Side-chain replacements in a minibinder against aminoglycoside N(6')-acetyltransferase type 1

The binder covers a surface of bacterial aminoglycoside N(6')-acetyltransferase type 1 made largely of loops, with parts of helix and strand alongside. Charged, polar and aromatic side chains all line this surface. The structures and outcomes described here are model-based predictions, and none has been tested by experiment.

The target sequence is: MGDEPLKIRYVMEADKANWLALRQELWPETPPQEHEAEIHAYFSMPDLATFVAIADNGDMLGFLEAGLRSYGEGCASHPVAYVEGWYVLPSHRRQGVGRRLMDAAEEWALDRGLREIGSDMLVNNEISLKAHAALGYTEVERLIHVVKKIDSA

The starting binder, 92 residues long, is: GRVRWKIESLRIRRSAQSGPRTVDALLVPADGSSDEAVALRVEAPAEDAPAVLARVRELVAAAGESTAEEVADLLREIKRENPQYRVKVIVH

Every replacement is in the binder. Each variant is built on and compared with the current lead, which is initially the starting design.

The binder's loop residue S18 touches and hydrogen-bonds to target E29, while D24, on strand 2, hydrogen-bonds to the backbone and side chain of target S70. Is a variant with S18Y and D24Y predicted to be better, worse or tied? Far worse. It has no reliable modelled placement on the target. Tyrosine may be too bulky for one or both polar sites, but the effects cannot be separated.

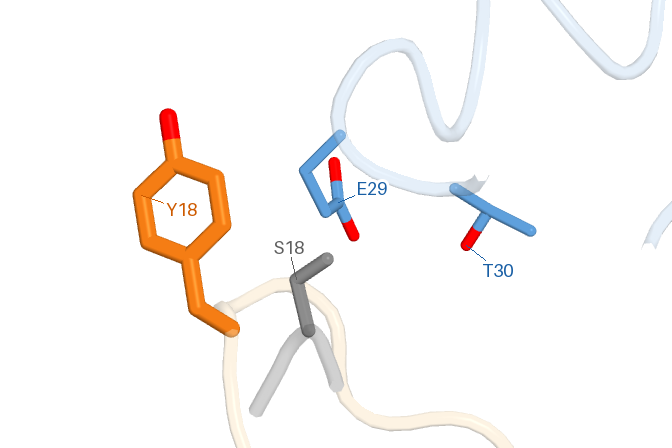
S18Y is shown near target E29 and T30, with the old side chain gray, the new one orange and target residues blue. These views use one predicted model apiece and draw its polar contacts as dashes; a bond that most other predictions lack is treated as absent in the text.

A25, on binder strand 2, only grazes target S70. Does A25Q weaken or strengthen the predicted association? It weakens it. The modelled arrangement is too uncertain to show what the longer, polar glutamine does, so the cause stays open.

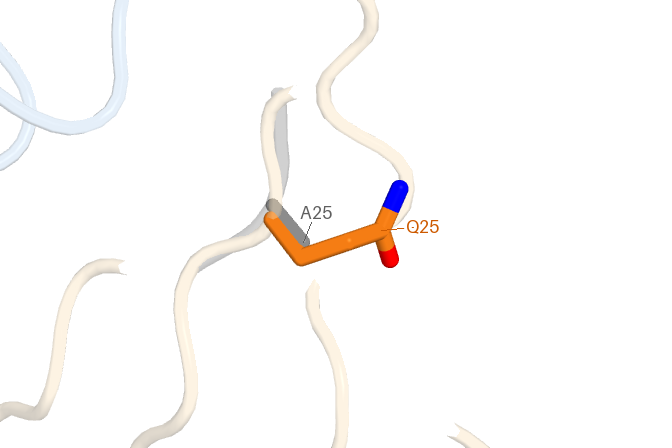
A25Q is shown with no target residue close enough to draw.

R41, on binder strand 3, rests against target Y71, hydrogen-bonds to its backbone and side chain, and forms a salt bridge with target E73. It also lies near the target's positively charged R69. Is R41Q a predicted upgrade? Yes, a large one, and this variant becomes the current lead. Glutamine keeps the bond to the Y71 backbone and adds one to target S70. Binder K88 now pairs with E73, and binder H92 bonds to the S70 backbone. A neutral amide probably relieves repulsion from R69 while still serving this loop's polar groups.

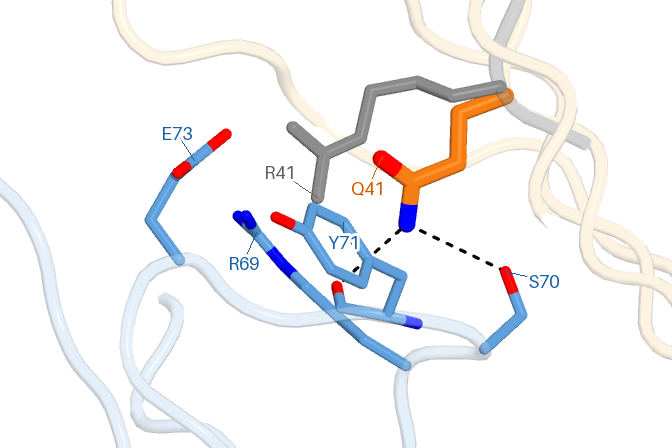
R41Q is shown with target R69, S70, Y71 and E73.

R13, on binder strand 1, presses against the like-charged target R69, and binder S18 bonds to target E29. Are R13A and S18P together enhancing, neutral or detrimental for predicted affinity? Enhancing, and both are carried forward. A13 only brushes target R69 and E84, while P18 lies against E29 without the hydrogen bond. The backbone of binder R14 gains a bond to R69, and binder A16 meets target D120, although binder Q41 loses its S70 bond and binder R11 comes near R69. Less charge crowding at position 13 or a stiffer loop could explain the gain, but neither replacement is tested alone.

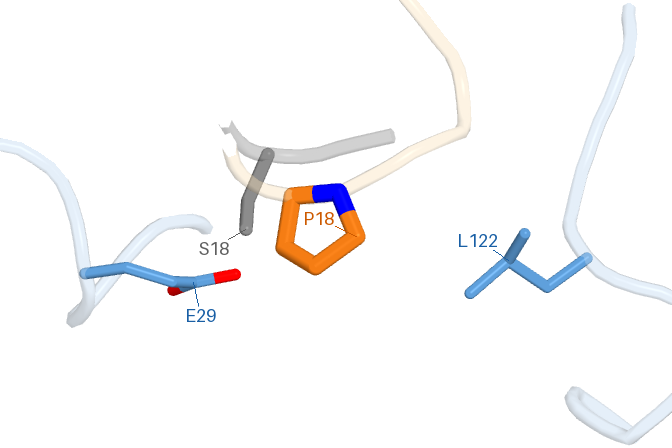
S18P is shown with target E29 and L122.

The binder's loop residue Q17 sits against target L122, and T22, on strand 2, has only marginal contact with target R69. Do Q17R and T22I improve predicted binding? Yes, and both join the current lead. R17 makes only slight contact with L122, as does I22 with R69, so the contacts do not explain the gain.

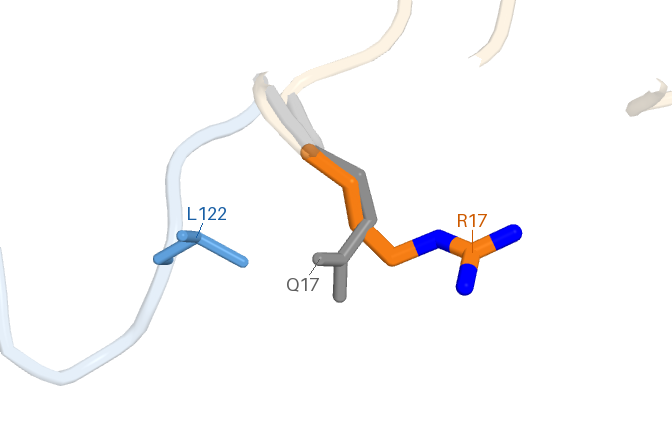
Q17R is shown with target L122.

In the current lead, the binder's loop residue R14 forms salt bridges with target E29 and E38, hydrogen-bonds to T30 and lies against W27, close to the target's R23. Its backbone bonds to target R69. A39, on binder strand 3, touches target S70. Does a variant with R14I and A39T come out better, worse or tied in the prediction? Worse. I14 keeps the W27 contact and the backbone bond, and T39 still touches S70, but binder H92 loses its bond to the S70 backbone. Isoleucine cannot supply arginine's salt bridges or its bond to T30, which is a likely cost, though A39T may contribute.

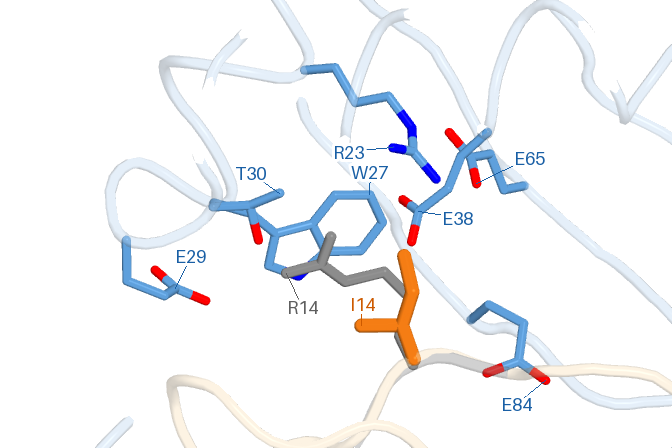
R14I is shown with target residues including R23, W27, E29, T30 and E38.

Binder D24 now nestles against target R69 and S70, still bonding to the serine's backbone and side chain. Is D24E expected to weaken or strengthen the association? To weaken it. Glutamate keeps the same charge and contacts, while binder L26 loses touch with target H78. The longer side chain may shift the neighbouring strand surface, suggesting that reach matters here.

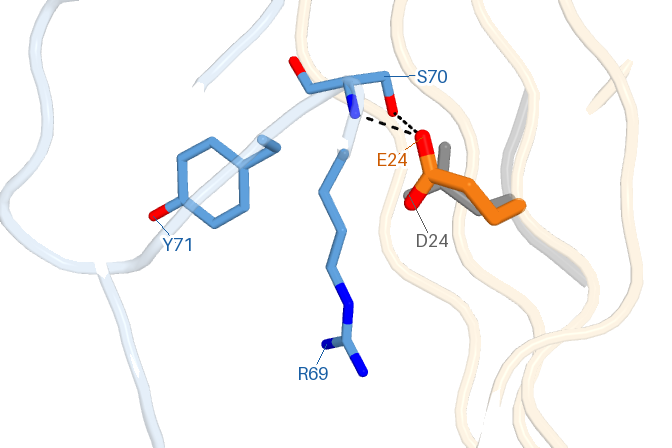
D24E is shown with target R69, S70 and Y71.

Beside binder D24 and its bonds to target S70, L26 on the same strand fits against target S70, H78 and P79. Is D24Q with L26M an upgrade in the model? No, it is a large downgrade. Q24 retains the hydrogen bonds but fits less closely against S70, and M26 meets the same partners as leucine. These small changes hardly account for the size of the drop. Extra length and lost charge at position 24, or methionine's flexibility, are possible causes.

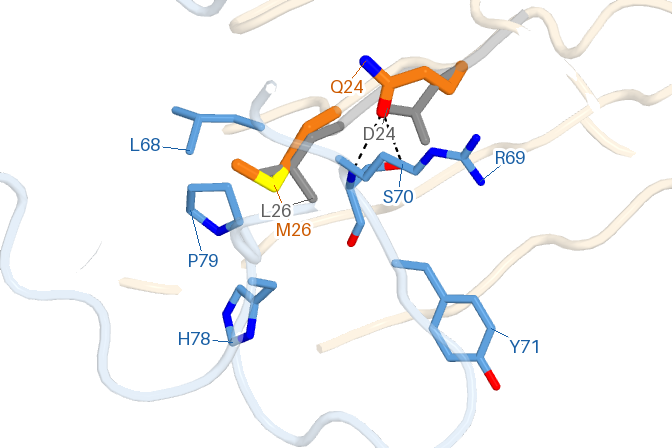
D24Q and L26M are shown with target residues including R69, S70, H78 and P79.

Binder R14 pairs with target E29 and E38, and the small binder A39 abuts target S70. Is the computed effect of R14E with A39Y on affinity enhancing, neutral or detrimental? Strongly detrimental. No trustworthy bound arrangement emerges. Glutamate would plausibly be repelled by arginine's former partners, and tyrosine might also crowd S70.

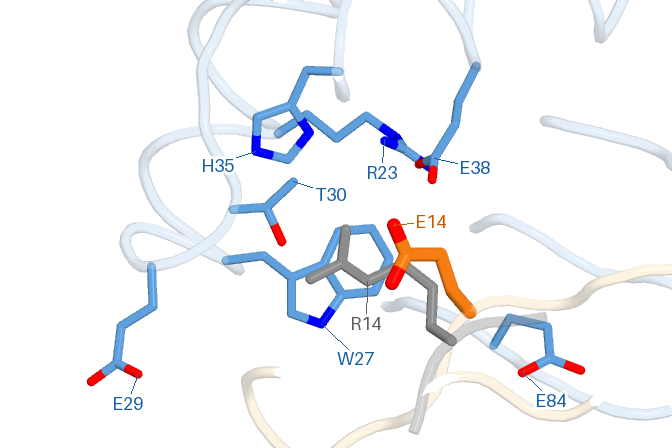
R14E is shown with target residues including R23, W27, E29, T30 and E38.

Along with its charge pairs, binder R14 contacts the ring of target W27, while binder L26 spans target S70, H78 and P79. Do R14W and L26T improve modelled binding? No, they make it much worse. W14 lies against target R23, W27, T30 and H35 and keeps the backbone bond to R69, but loses the salt bridges and the T30 hydrogen bond. T26 merely skims S70, and binder H92 loses its bond there. Aromatic bulk seems a poor substitute for charge pairing, although the lost leucine contacts may matter as much.

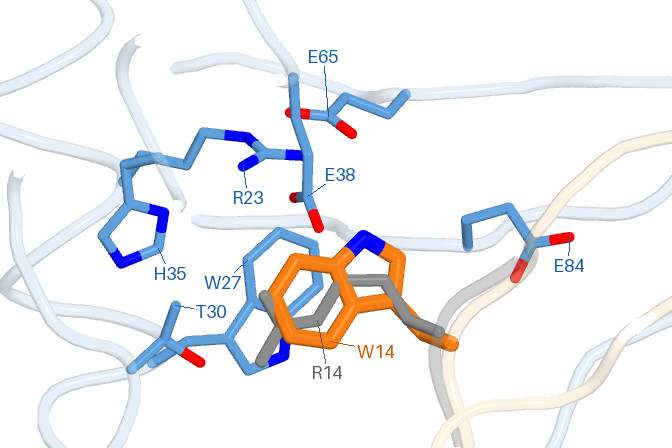
R14W is shown with target residues including R23, W27, T30, H35 and E38.

R11, on binder strand 1, runs along target M45 and L48, hydrogen-bonds to the L68 backbone and forms a salt bridge with E84, despite the nearby target R69. Binder D24 bonds to target S70. Is the prediction for R11V with D24H better, worse or a tie? Far worse. V11 touches target D47 and L48 but loses arginine's polar links, whereas H24 keeps aspartate's contacts. Elsewhere, the backbones of binder L10 and L40 gain bonds to target D47 and S70 respectively, and binder Q41 switches its bond from the backbone of Y71 to its side chain. Binder A25 loses a backbone bond to S70, and binder R86 parts from target H145. This suggests a shifted interface whose new bonds do not repay the losses.

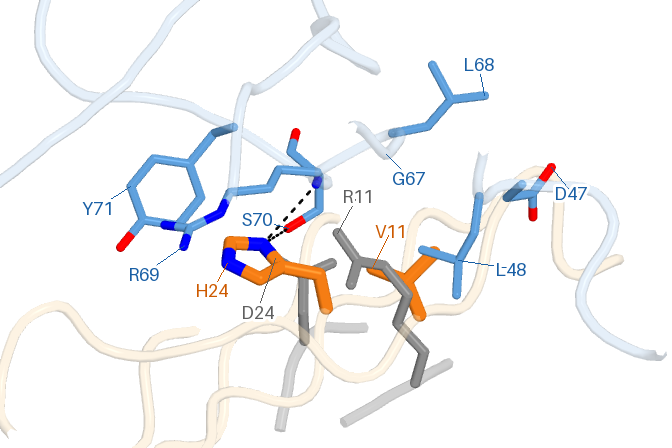
R11V and D24H are shown with target residues including D47, L48, L68, R69 and S70.

L10, on binder strand 1, is only just in contact with target M45. Does L10M weaken or strengthen the computed association? It does neither to any clear degree, and the current lead keeps leucine. Methionine is just as peripheral, which probably explains why this hydrophobic exchange matters little.

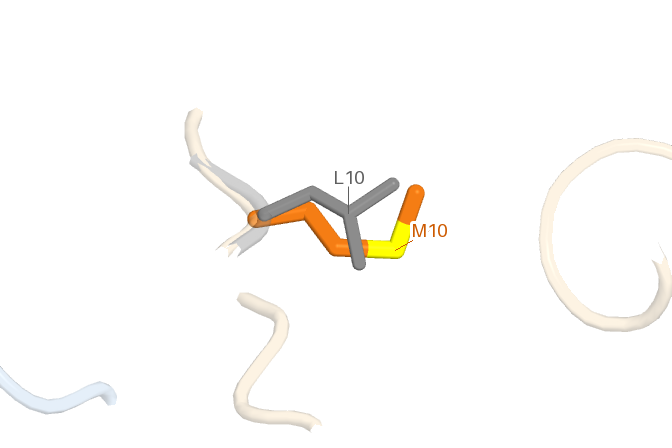
L10M is shown with no target residue near enough to draw.

Binder R11 links target E84 and the L68 backbone, while the binder's loop residue A16 rests on target D120 and M121. Is R11Y with A16N a predicted upgrade? No, a large downgrade. Y11 lies along target L48, G67, L68 and R69 and hydrogen-bonds to E84, but the salt bridge and the L68 bond are gone. N16 bonds to D120 and touches target L122 in place of M121. A neutral hydroxyl may serve E84 less well than a positive charge does, though asparagine could carry its own cost.

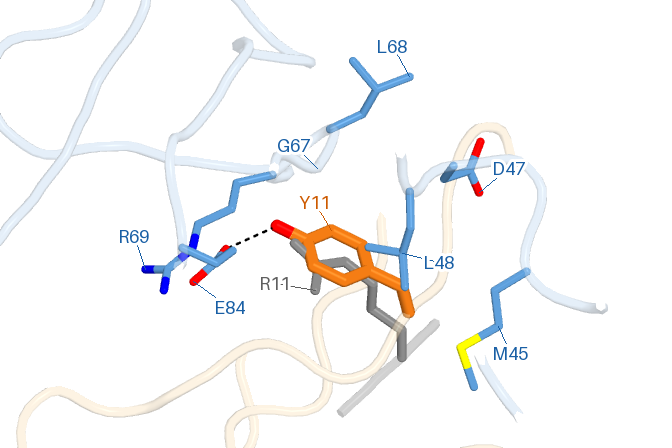
R11Y is shown with target residues including L48, G67, L68, R69 and E84.

Binder R11 and D24 make polar links to target E84 and S70 respectively. Are R11V and D24V together enhancing, neutral or detrimental for expected affinity? Strongly detrimental. The binder cannot be placed with confidence, so its new contacts are unknown. Valine's side chain offers neither charge nor hydrogen bonds, making the loss of those links a reasonable explanation.

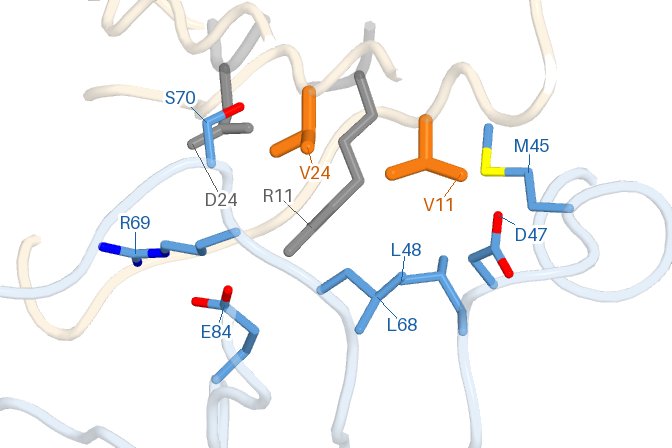
R11V and D24V are shown with target residues including L48, L68, R69, S70 and E84.

Binder R11 combines nonpolar contact at target M45 and L48 with polar bonds to L68 and E84. Does R11F improve predicted binding? No, it makes it worse. F11 leans on target L68 and R69 without those bonds, and binder R86 loses contact with target H145. This lone replacement suggests that arginine's interactions outweigh any repulsion from R69, in keeping with the valine and tyrosine variants.

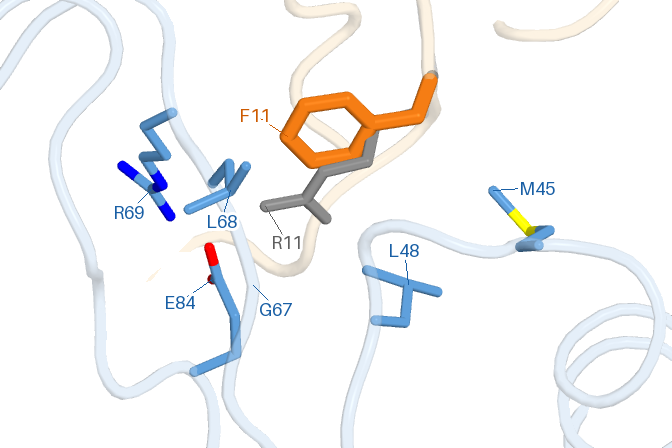
R11F is shown with target M45, L48, G67, L68, R69 and E84.

The best design overall carries R13A, Q17R, S18P, T22I and R41Q, and is predicted to bind far better than the start.

Its sequence is: GRVRWKIESLRIARSARPGPRIVDALLVPADGSSDEAVALQVEAPAEDAPAVLARVRELVAAAGESTAEEVADLLREIKRENPQYRVKVIVH

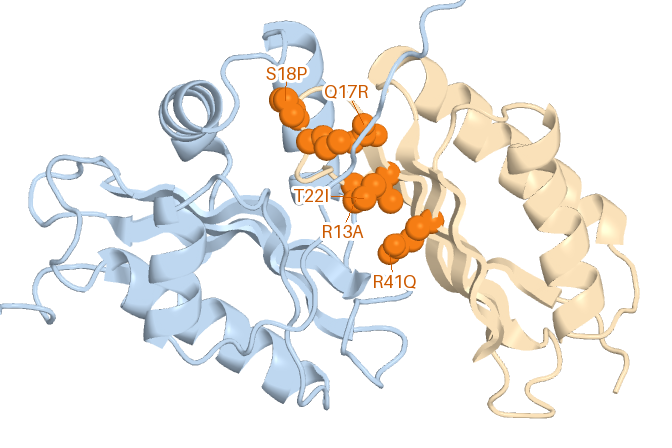
The final complex is shown with the target pale blue, the binder pale orange and side chains that differ from the start as orange spheres.

Against this target, the predictions favor positive charge where it meets acidic partners: binder R11 at target E84, R14 at E29 and E38, R21 at E34 and E38, and K88 at E73. They do not favor every arginine near target R69. The clearest single gain comes from neutral, polar glutamine at binder position 41, beside target Y71. Alanine at 13 with proline at 18 is also favored, as is arginine at 17 with isoleucine at 22, though each is supported only as a pair.

Along the target loop from S70 to P79, the predictions favor a short aspartate at binder position 24 and, on evidence from paired replacements, leucine at 26. The best design keeps small alanines at 16, 25 and 39, with binder I90 against target Y71 and binder H92 against target H78. The changes to avoid, by these predictions, are trading binder R11 or R14 for hydrophobic or aromatic side chains, reversing the charge at 14, and lengthening the side chains at 24 or 25.